The target is a bacterial DUF3168 domain-containing protein.

Target sequence: MSGRDLSGQLRRAVVAALLADPGVVALVGTRIYDYVPAAPAYPFLRCTTAIASPWEATGAVQGSLVRLQVDAFTKDYGRASAELLAAAVVAALDEADPAIPEGSLVSLQWRQSRLLDDPAEQGVTHGVIEFESIAAV

Starting nanobody, numbered sequentially along the chain: QVQLAETGGGLVQPGGARTLSCAASESISNFFETGWYRQAPGKPRELVAEINRGGNTEYGDSLKGRFTISRDNAANTVNLQMNNLAPEDTALYYCNAYSVERKSSKYYWGQGTQVTVSS

Predicted structure:
């Protein structure tokens, strides 16, 4: 079986995990998007795949190496709200084991978080939270 | 243990229509998503349609418009209307339910119902 791109299934599983996490839901409710609406209520999350590549291991196992990105947007003084939301996202996803329909998760690991001032919207902090995942078929 | 039971499979002529139904042993509103997958011999299982708790739907490639998923909360079923069936739609159709917990999730699968489109 040739390489399979499992990034879409993994992104959807990650969104489901965030929507089911009490710590995340307490902060953003259901405001977790792939397409952000024109006038979103803050705070909110966006979840995307940044890089997907084939993963091959000795012994014929094949799958995907996926870098996922969760974007956190808060509109508040300073960065405290963004720090809190980023921590909640990490707590929900680091070493999580969500199921996917066409494979199994080998790993899902937090890689780094960065907080940026949003240049386009005053008072908004943009948290970039990156995860690495391996999904095998 | 969640149990899912598919009905509605069988033999269909090309161009025909068929509705599949999936009954669940607990309320379907408790799941994050419910839906339908299919598997033809020698091929991987593939998404046909899914509907989440909020009513948002997603379809497999090229199936939107011909196939429609719906949820009947009163009957506690997830239904798949299939129109304009072709031989390439021949497969074992599986109902599924997706349960999400803190840091983990699980798929539940039915036994499948065969749909065969013969010329």
């Amino acid at each position: 079986m040739s390489g399979r791109d499992l990034s879409g299934q993994l992104r959807r599983a990650v969104v489901a995990a965030l929507l089911a996490d009490p710590g995340v839901v307490a902060l953003v409710g259901t405001r977790i998007y792939d397409y952000v609406p024109a006038a979103p209520a803050y705070p909110f999350l966006r979840c995307t795949t940044a890089i997907a590549s084939p993963w091959e291991a000795t012994g014929a196992v094949q799958g995907s190496l996926v870098r996922l990105q969760v974007d956190a947007f808060t509109k508040d003084y300073g960065r405290a709200s963004a720090e809190l939301l980023a921590a909640a996202v990490v707590a929900a996803l680091d070493e999580a084991d969500p199921a996917i329909p066409e494979g199994s998760l080998v790993s899902l690991q937090w890689r780094q978080s960065r907080l940026l001032d949003d240049p386009a919207e005053q008072g908004v902090t943009h948290g970039v939270i990156e995860f690495e995942s391996i999904a095998a078929v | 243990q969640v149990q899912l039971a598919e009905t509605g499979g069988g033999l269909v002529q090309p161009g025909g229509a068929r509705t599949l139904s999936c009954a669940a042993s607990e309320s379907i509103s408790n799941f994050f998503e419910t839906g339908w997958y299919r598997q033809a011999p020698g091929k991987p299982r593939e998404l046909v349609a899914e509907i989440n708790r909020g009513g948002n739907t997603e379809y497999g490639d090229s199936l939107k418009g011909r196939f429609t998923i719906s949820r009947d909360n009163a009957a506690n079923t997830v239904n798949l209307q299939m129109n304009n069936l072709a031989p390439e739609d021949t497969a074992l159709y599986y109902c599924n339910a997706y349960s999400v917990e803190r840091k983990s999730s699980k798929y539940y699968w039915g036994q499948g119902t065969q749909v065969t489109v013969s010329s």

All structures and effects on binding described here were computed by a prediction model, and none was measured in a laboratory.

Round 1 combined two substitutions in the binder's CDR3, Ser105Glu and Tyr107Trp. Ser105 had hydrogen-bonded to the backbone of target Ala99, while Tyr107 lay against the target loop at Ala99, Ile100 and Pro101. Predicted binding was far weaker, and the starting design remained the running best. The model could not place the variant reliably, leaving no new contacts to read. Both side chains had grown, so crowding at the loop was plausible, but neither could be blamed individually.

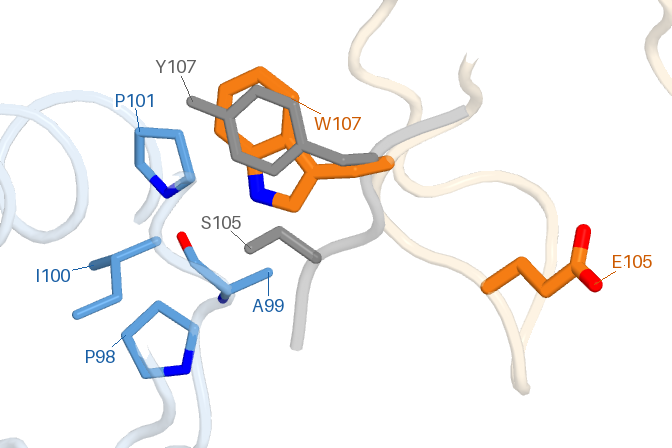
Ser105Glu and Tyr107Trp, overlaid on the earlier pose near target Pro98 to Pro101, with old side chains gray, new ones orange and target residues blue. Only one of the repeated predictions is pictured each time, with dashes for its possible hydrogen bonds; the discussion ignores those that don't recur across predictions.

Round 2 tested Val100Ala in CDR3, where the valine had rested on Ala16 and Ala20 of a target helix. The variant ranked far worse and had no dependable binding mode. Alanines offer a shallow nonpolar surface that a partner must reach out to cover, and trimming valine to a methyl group probably left a gap there.

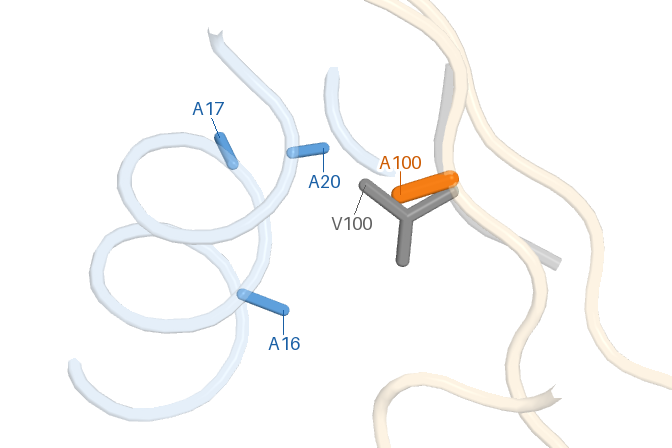
Val100Ala beside target Ala16, Ala17 and Ala20.

In round 3, Tyr98Arg replaced a CDR3 tyrosine that both touched target Ala99 and hydrogen-bonded to its backbone. This was predicted to be strongly deleterious, and the pose became uncertain. Arginine can donate hydrogen bonds too, but a flexible, charged chain was likely a poor stand-in for a flat ring in these largely nonpolar surroundings.

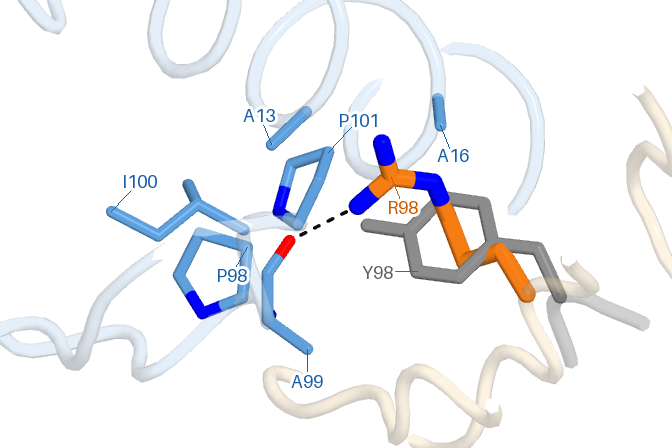
Tyr98Arg among target Ala13, Ala16 and Pro98 to Pro101.

Round 4 returned to that tyrosine and its contacts with target Ala99, this time with Tyr98Thr. Predicted binding was again much weaker, with no trustworthy complex to inspect. Threonine kept a hydroxyl but held it much closer to the main chain. Together with the arginine result, this suggested that the ring's shape and reach mattered more than the mere presence of a hydrogen-bonding group.

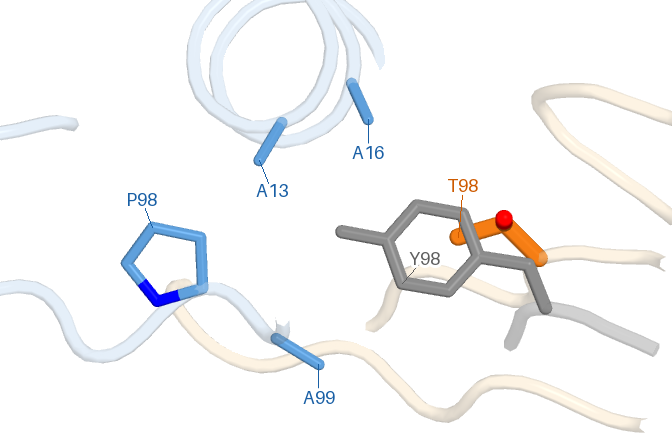
Tyr98Thr with target Ala13, Ala16, Pro98 and Ala99.

Round 5 made the CDR3 substitution Lys103Val. The lysine had hydrogen-bonded to the backbone of target Ala91 and Asp94, leaned on Ala92 and Ala96, and paired its own main chain with that of Asp97. The design ranked far worse, and its position on the target was unresolved. Lysine's charged tip suits exposed backbone carbonyls, and a short hydrocarbon side chain presumably could neither reach nor satisfy them.

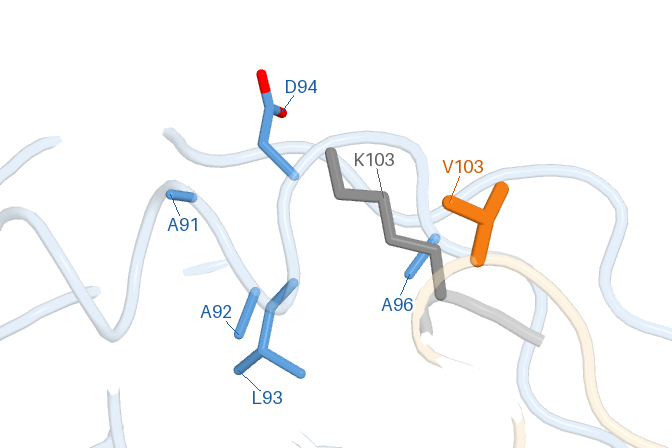
Lys103Val near target Ala91 to Asp94 and Ala96.

Round 6 introduced Tyr107Thr, changing the CDR3 residue that covered target Ala99, Ile100 and Pro101. The effect was predicted to be highly deleterious. No reliable pose emerged, but threonine may simply have been too short to span this stretch of loop.

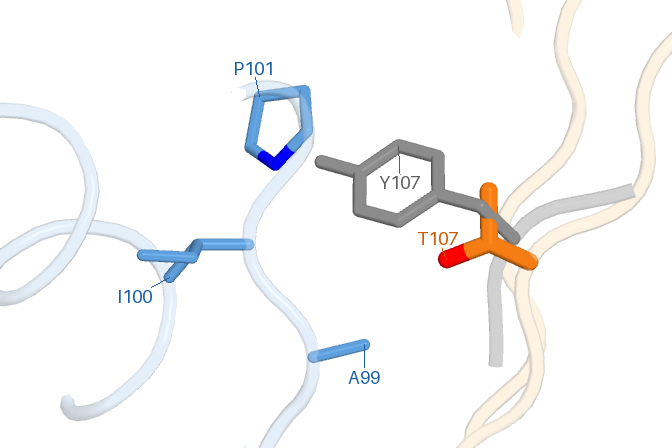
Tyr107Thr, superimposed on the earlier pose, beside target Ala99, Ile100 and Pro101.

In round 7, Ser105Ile altered the CDR3 serine that hydrogen-bonded to the backbone of target Ala99. Predicted binding became far weaker, and the model settled on no convincing arrangement. Isoleucine removed the hydroxyl and added branched bulk, either of which could have spoiled a close approach to the target's main chain.

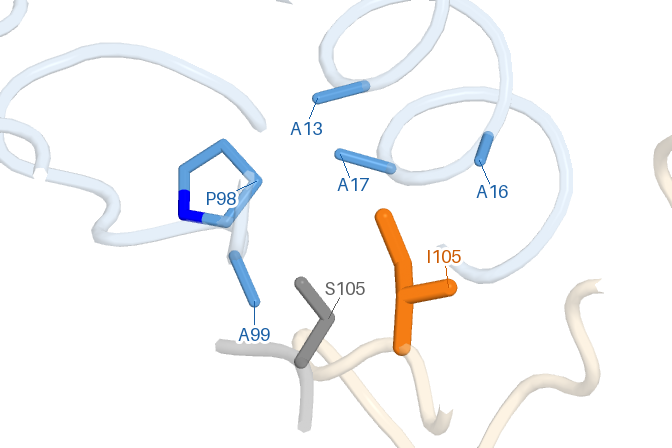
Ser105Ile with target Ala13, Ala16, Ala17, Pro98 and Ala99.

Round 8 tried Tyr107Leu at the binder's contact with target Ala99, Ile100 and Pro101. It ranked far below the running best and could not be docked with confidence. Hydrophobic character alone was evidently not enough, perhaps because leucine lacked tyrosine's length and polar end.

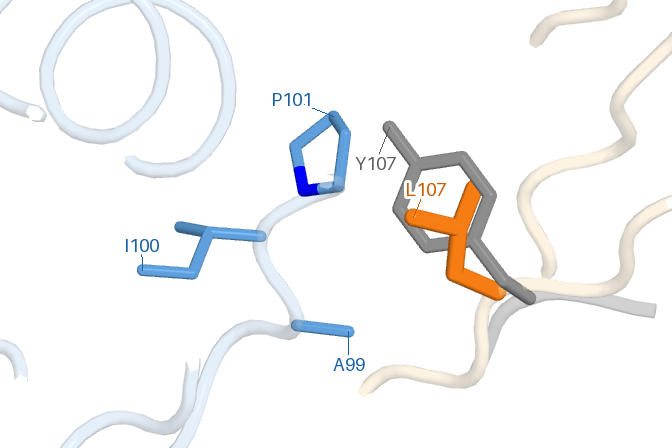
Tyr107Leu next to target Ala99, Ile100 and Pro101.

Round 9 paired Asn52Phe in CDR2 with Tyr107Arg in CDR3. Asn52 had made no consistent contact with the target, whereas Tyr107 lay along Ala99 to Pro101. Together the substitutions were predicted to be strongly deleterious, so the starting design stayed in place. With an uncertain pose and simultaneous changes, the result could not be assigned to either position or explained by contacts.

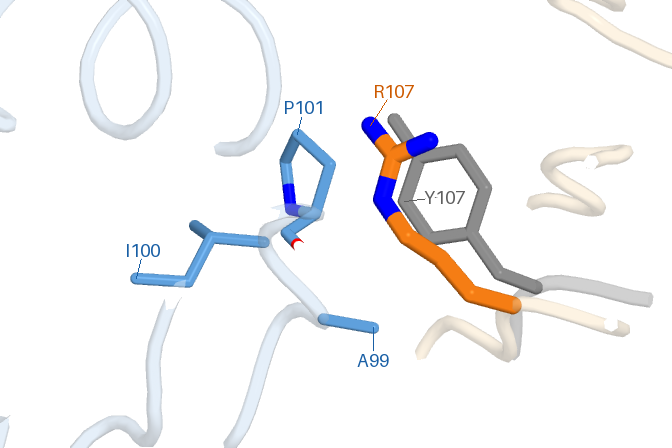
Tyr107Arg alongside target Ala99, Ile100 and Pro101.

Round 10 moved to CDR1 with Phe32Ile. The phenylalanine had sat against Ala16 and Leu19 on the target helix. This variant ranked worse, though by less than the preceding ones, and it also lacked a reliable pose. Isoleucine's branched shape may have fitted the helix poorly, but there were no contacts to confirm this.

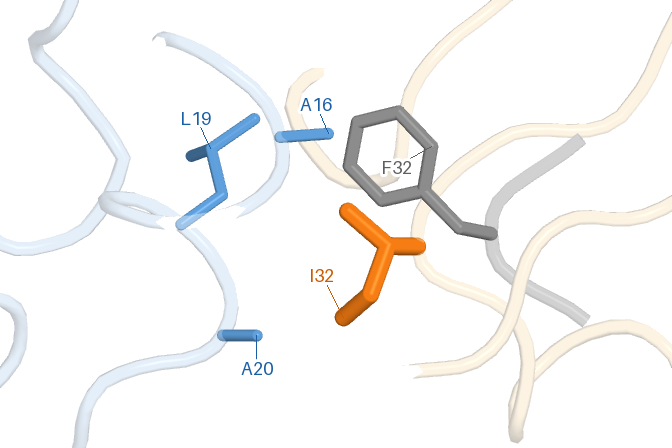
Phe32Ile facing target Ala16, Leu19 and Ala20.

Round 11 combined Phe32Pro in CDR1 with Lys106Arg in CDR3. Phe32 had contacted target Ala16 and Leu19, while Lys106 only grazed Ala99. Predicted binding was stronger, and both substitutions entered the running best.

Pro32 now sat on target Ala16 and Ala20, and Arg106 remained peripheral. Elsewhere in the binder, Asn52 came against target Leu19, Arg53 hydrogen-bonded to that leucine's backbone, and Glu58 gained a salt bridge with Arg11, while Val100 lost touch with Ala16. A compact proline may have let CDR2 settle closer to the helix, although neither substitution was tested alone and the credit belonged to the pair.

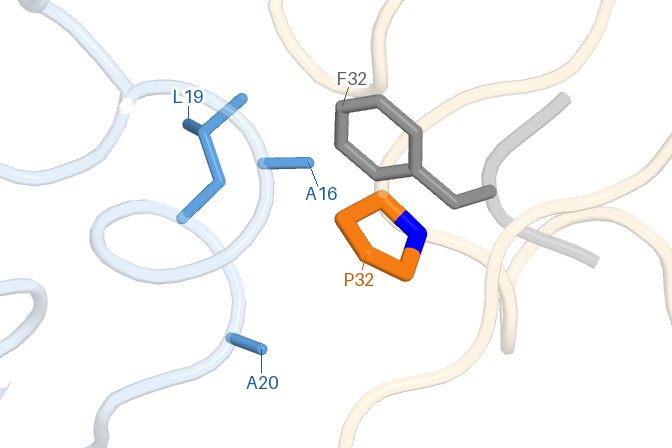
Phe32Pro facing target Ala16, Leu19 and Ala20.

Round 12 applied Lys103Tyr to the new running best. Here the CDR3 lysine still hydrogen-bonded to the backbone of target Ala91 and Asp94, touched Ala96 and made its main-chain bond with Asp97. The substitution ranked far worse, and no credible pose was found. Since both a small and a large uncharged replacement had fared badly, lysine's flexibility and positive tip seemed the likely requirements.

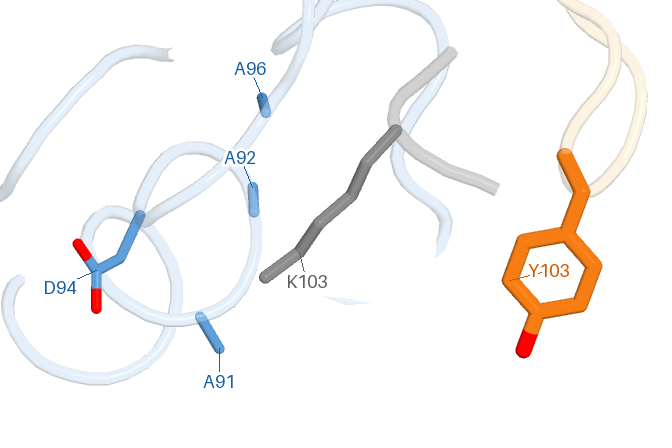
Lys103Tyr, laid over the earlier pose, near target Ala91, Ala92, Asp94 and Ala96.

Round 13 examined Val100Tyr in CDR3, where the valine now contacted only target Ala20. Predicted binding was much weaker, and the placement of the binder was left in doubt. The ring was probably too large for the available space. Considered with the earlier alanine, it pointed to a narrow size preference at this position.

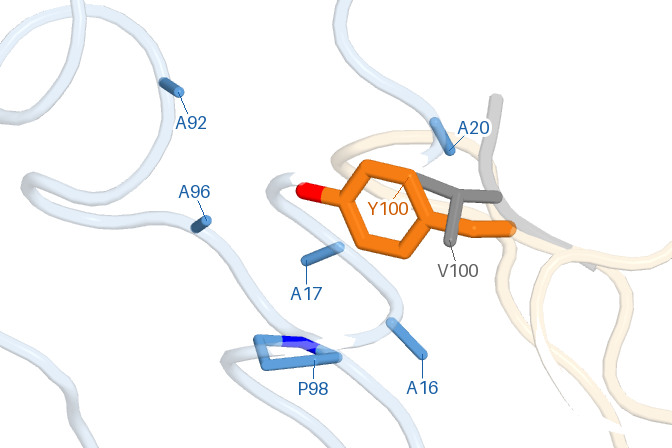
Val100Tyr among target Ala16, Ala17, Ala20, Ala92, Ala96 and Pro98.

Round 14 made Tyr107Arg alone, in the design carrying Pro32 and Arg106. The tyrosine still lay across target Ala99, Ile100 and Pro101. The substitution was predicted to be strongly beneficial and was carried forward.

Arg107 preserved those contacts and added a hydrogen bond to the backbone of Ala99. Binder Tyr98 gave up its own bond to that backbone but gained contact with target Pro98, and framework Arg45 reached target Glu102. Arginine's long stem and hydrogen-bonding end probably let it both cover the loop and engage its main chain, which threonine and leucine could not match. The contrast with round 9 implied that context mattered, since that variant had Phe52 and lacked Pro32 and Arg106.

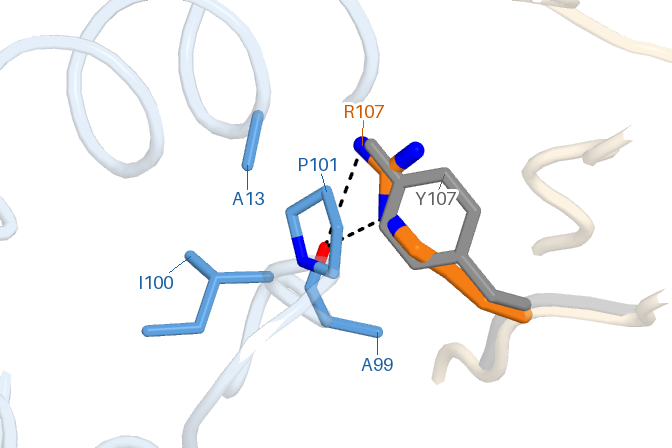
Tyr107Arg with target Ala13, Ala99, Ile100 and Pro101.

Round 15 tested Glu58Ser in CDR2. The glutamate formed a salt bridge with target Arg11 and lay against Arg12, but it also sat near the similarly charged Asp34. The change was predicted to be about neutral, and the running best kept Glu58. Serine made only glancing contact with the arginines. Losing the attraction to Arg11 may have been offset by relieving the repulsion from Asp34, or this salt bridge may have contributed little.

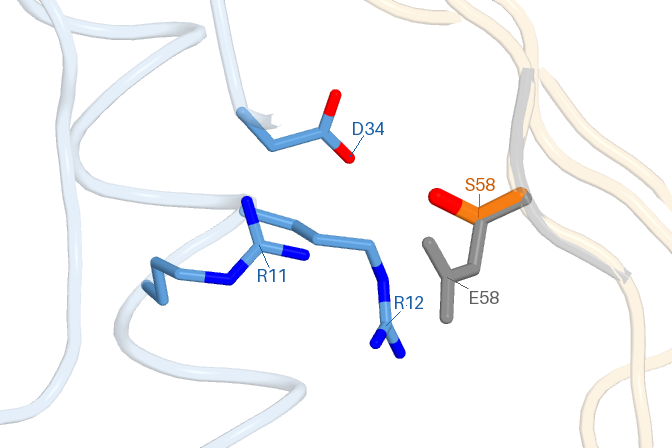
Glu58Ser near target Arg11, Arg12 and Asp34.

Round 16 introduced Asn52Phe by itself in CDR2, where the asparagine had come to rest on target Leu19. The design ranked better and became the running best. Phe52 spread across target Arg12, Val15 and Leu19, while binder Tyr98 picked up a contact with Ala17. The ring likely buried a nonpolar strip of helix, including the stem of Arg12, that asparagine covered poorly. Both substitutions from round 9 had now helped in the presence of Pro32 and Arg106. One possible reason was that Phe32 had competed with Phe52 for the space over Leu19.

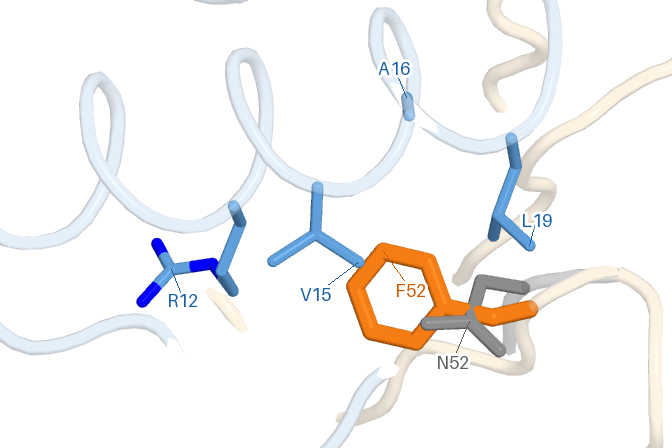
Asn52Phe against target Arg12, Val15, Ala16 and Leu19.

The best design overall carried Phe32Pro, Asn52Phe, Lys106Arg and Tyr107Arg. It ranked far better than the starting nanobody, and its interface was predicted with confidence.

Final sequence: QVQLAETGGGLVQPGGARTLSCAASESISNFPETGWYRQAPGKPRELVAEIFRGGNTEYGDSLKGRFTISRDNAANTVNLQMNNLAPEDTALYYCNAYSVERKSSRRYWGQGTQVTVSS

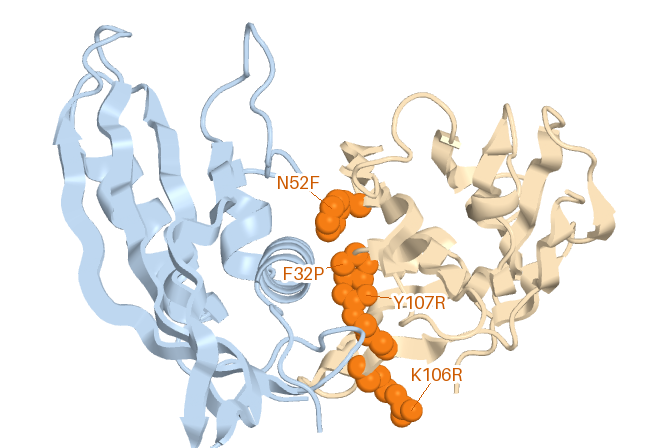
The final complex, with the target pale blue, the binder pale orange and side chains differing from the start as orange spheres.

Taken together, the predictions favored a binder that covered both the target helix from Arg11 to Ala20 and the loop from Asp97 to Glu102. On the helix, they favored closely fitted nonpolar side chains: Phe52 over target Arg12, Val15 and Leu19, a compact Pro32 (tested only with Arg106) over Ala16 and Ala20, and a medium-sized Val100 at Ala20. The ring of binder Tyr98 bridged helix and loop. Along the loop, they favored groups able to hydrogen-bond to the backbone, with a small Ser105 and a long Arg107 that also covered Ala99 to Pro101.

Further contacts in the final model were never varied. Binder Glu50 and Arg45 formed salt bridges with target Arg12 and Glu102, respectively. Binder Tyr37 and Trp109 lay on target Pro101, and Arg53 and Asn56 bonded to the backbone at Leu19 and Ile32. The acidic side chain of binder Glu58 appeared dispensable.

The predictions argued against shrinking or greatly enlarging binder Val100, removing the ring of Tyr98, adding bulk at Ser105, or placing shorter side chains at position 107. They also disfavored uncharged replacements for Lys103, although it was not among the final model's contacts. Phe52 and Arg107 were favored only in designs carrying Pro32 and Arg106, so they should not be assumed to transfer without those partners.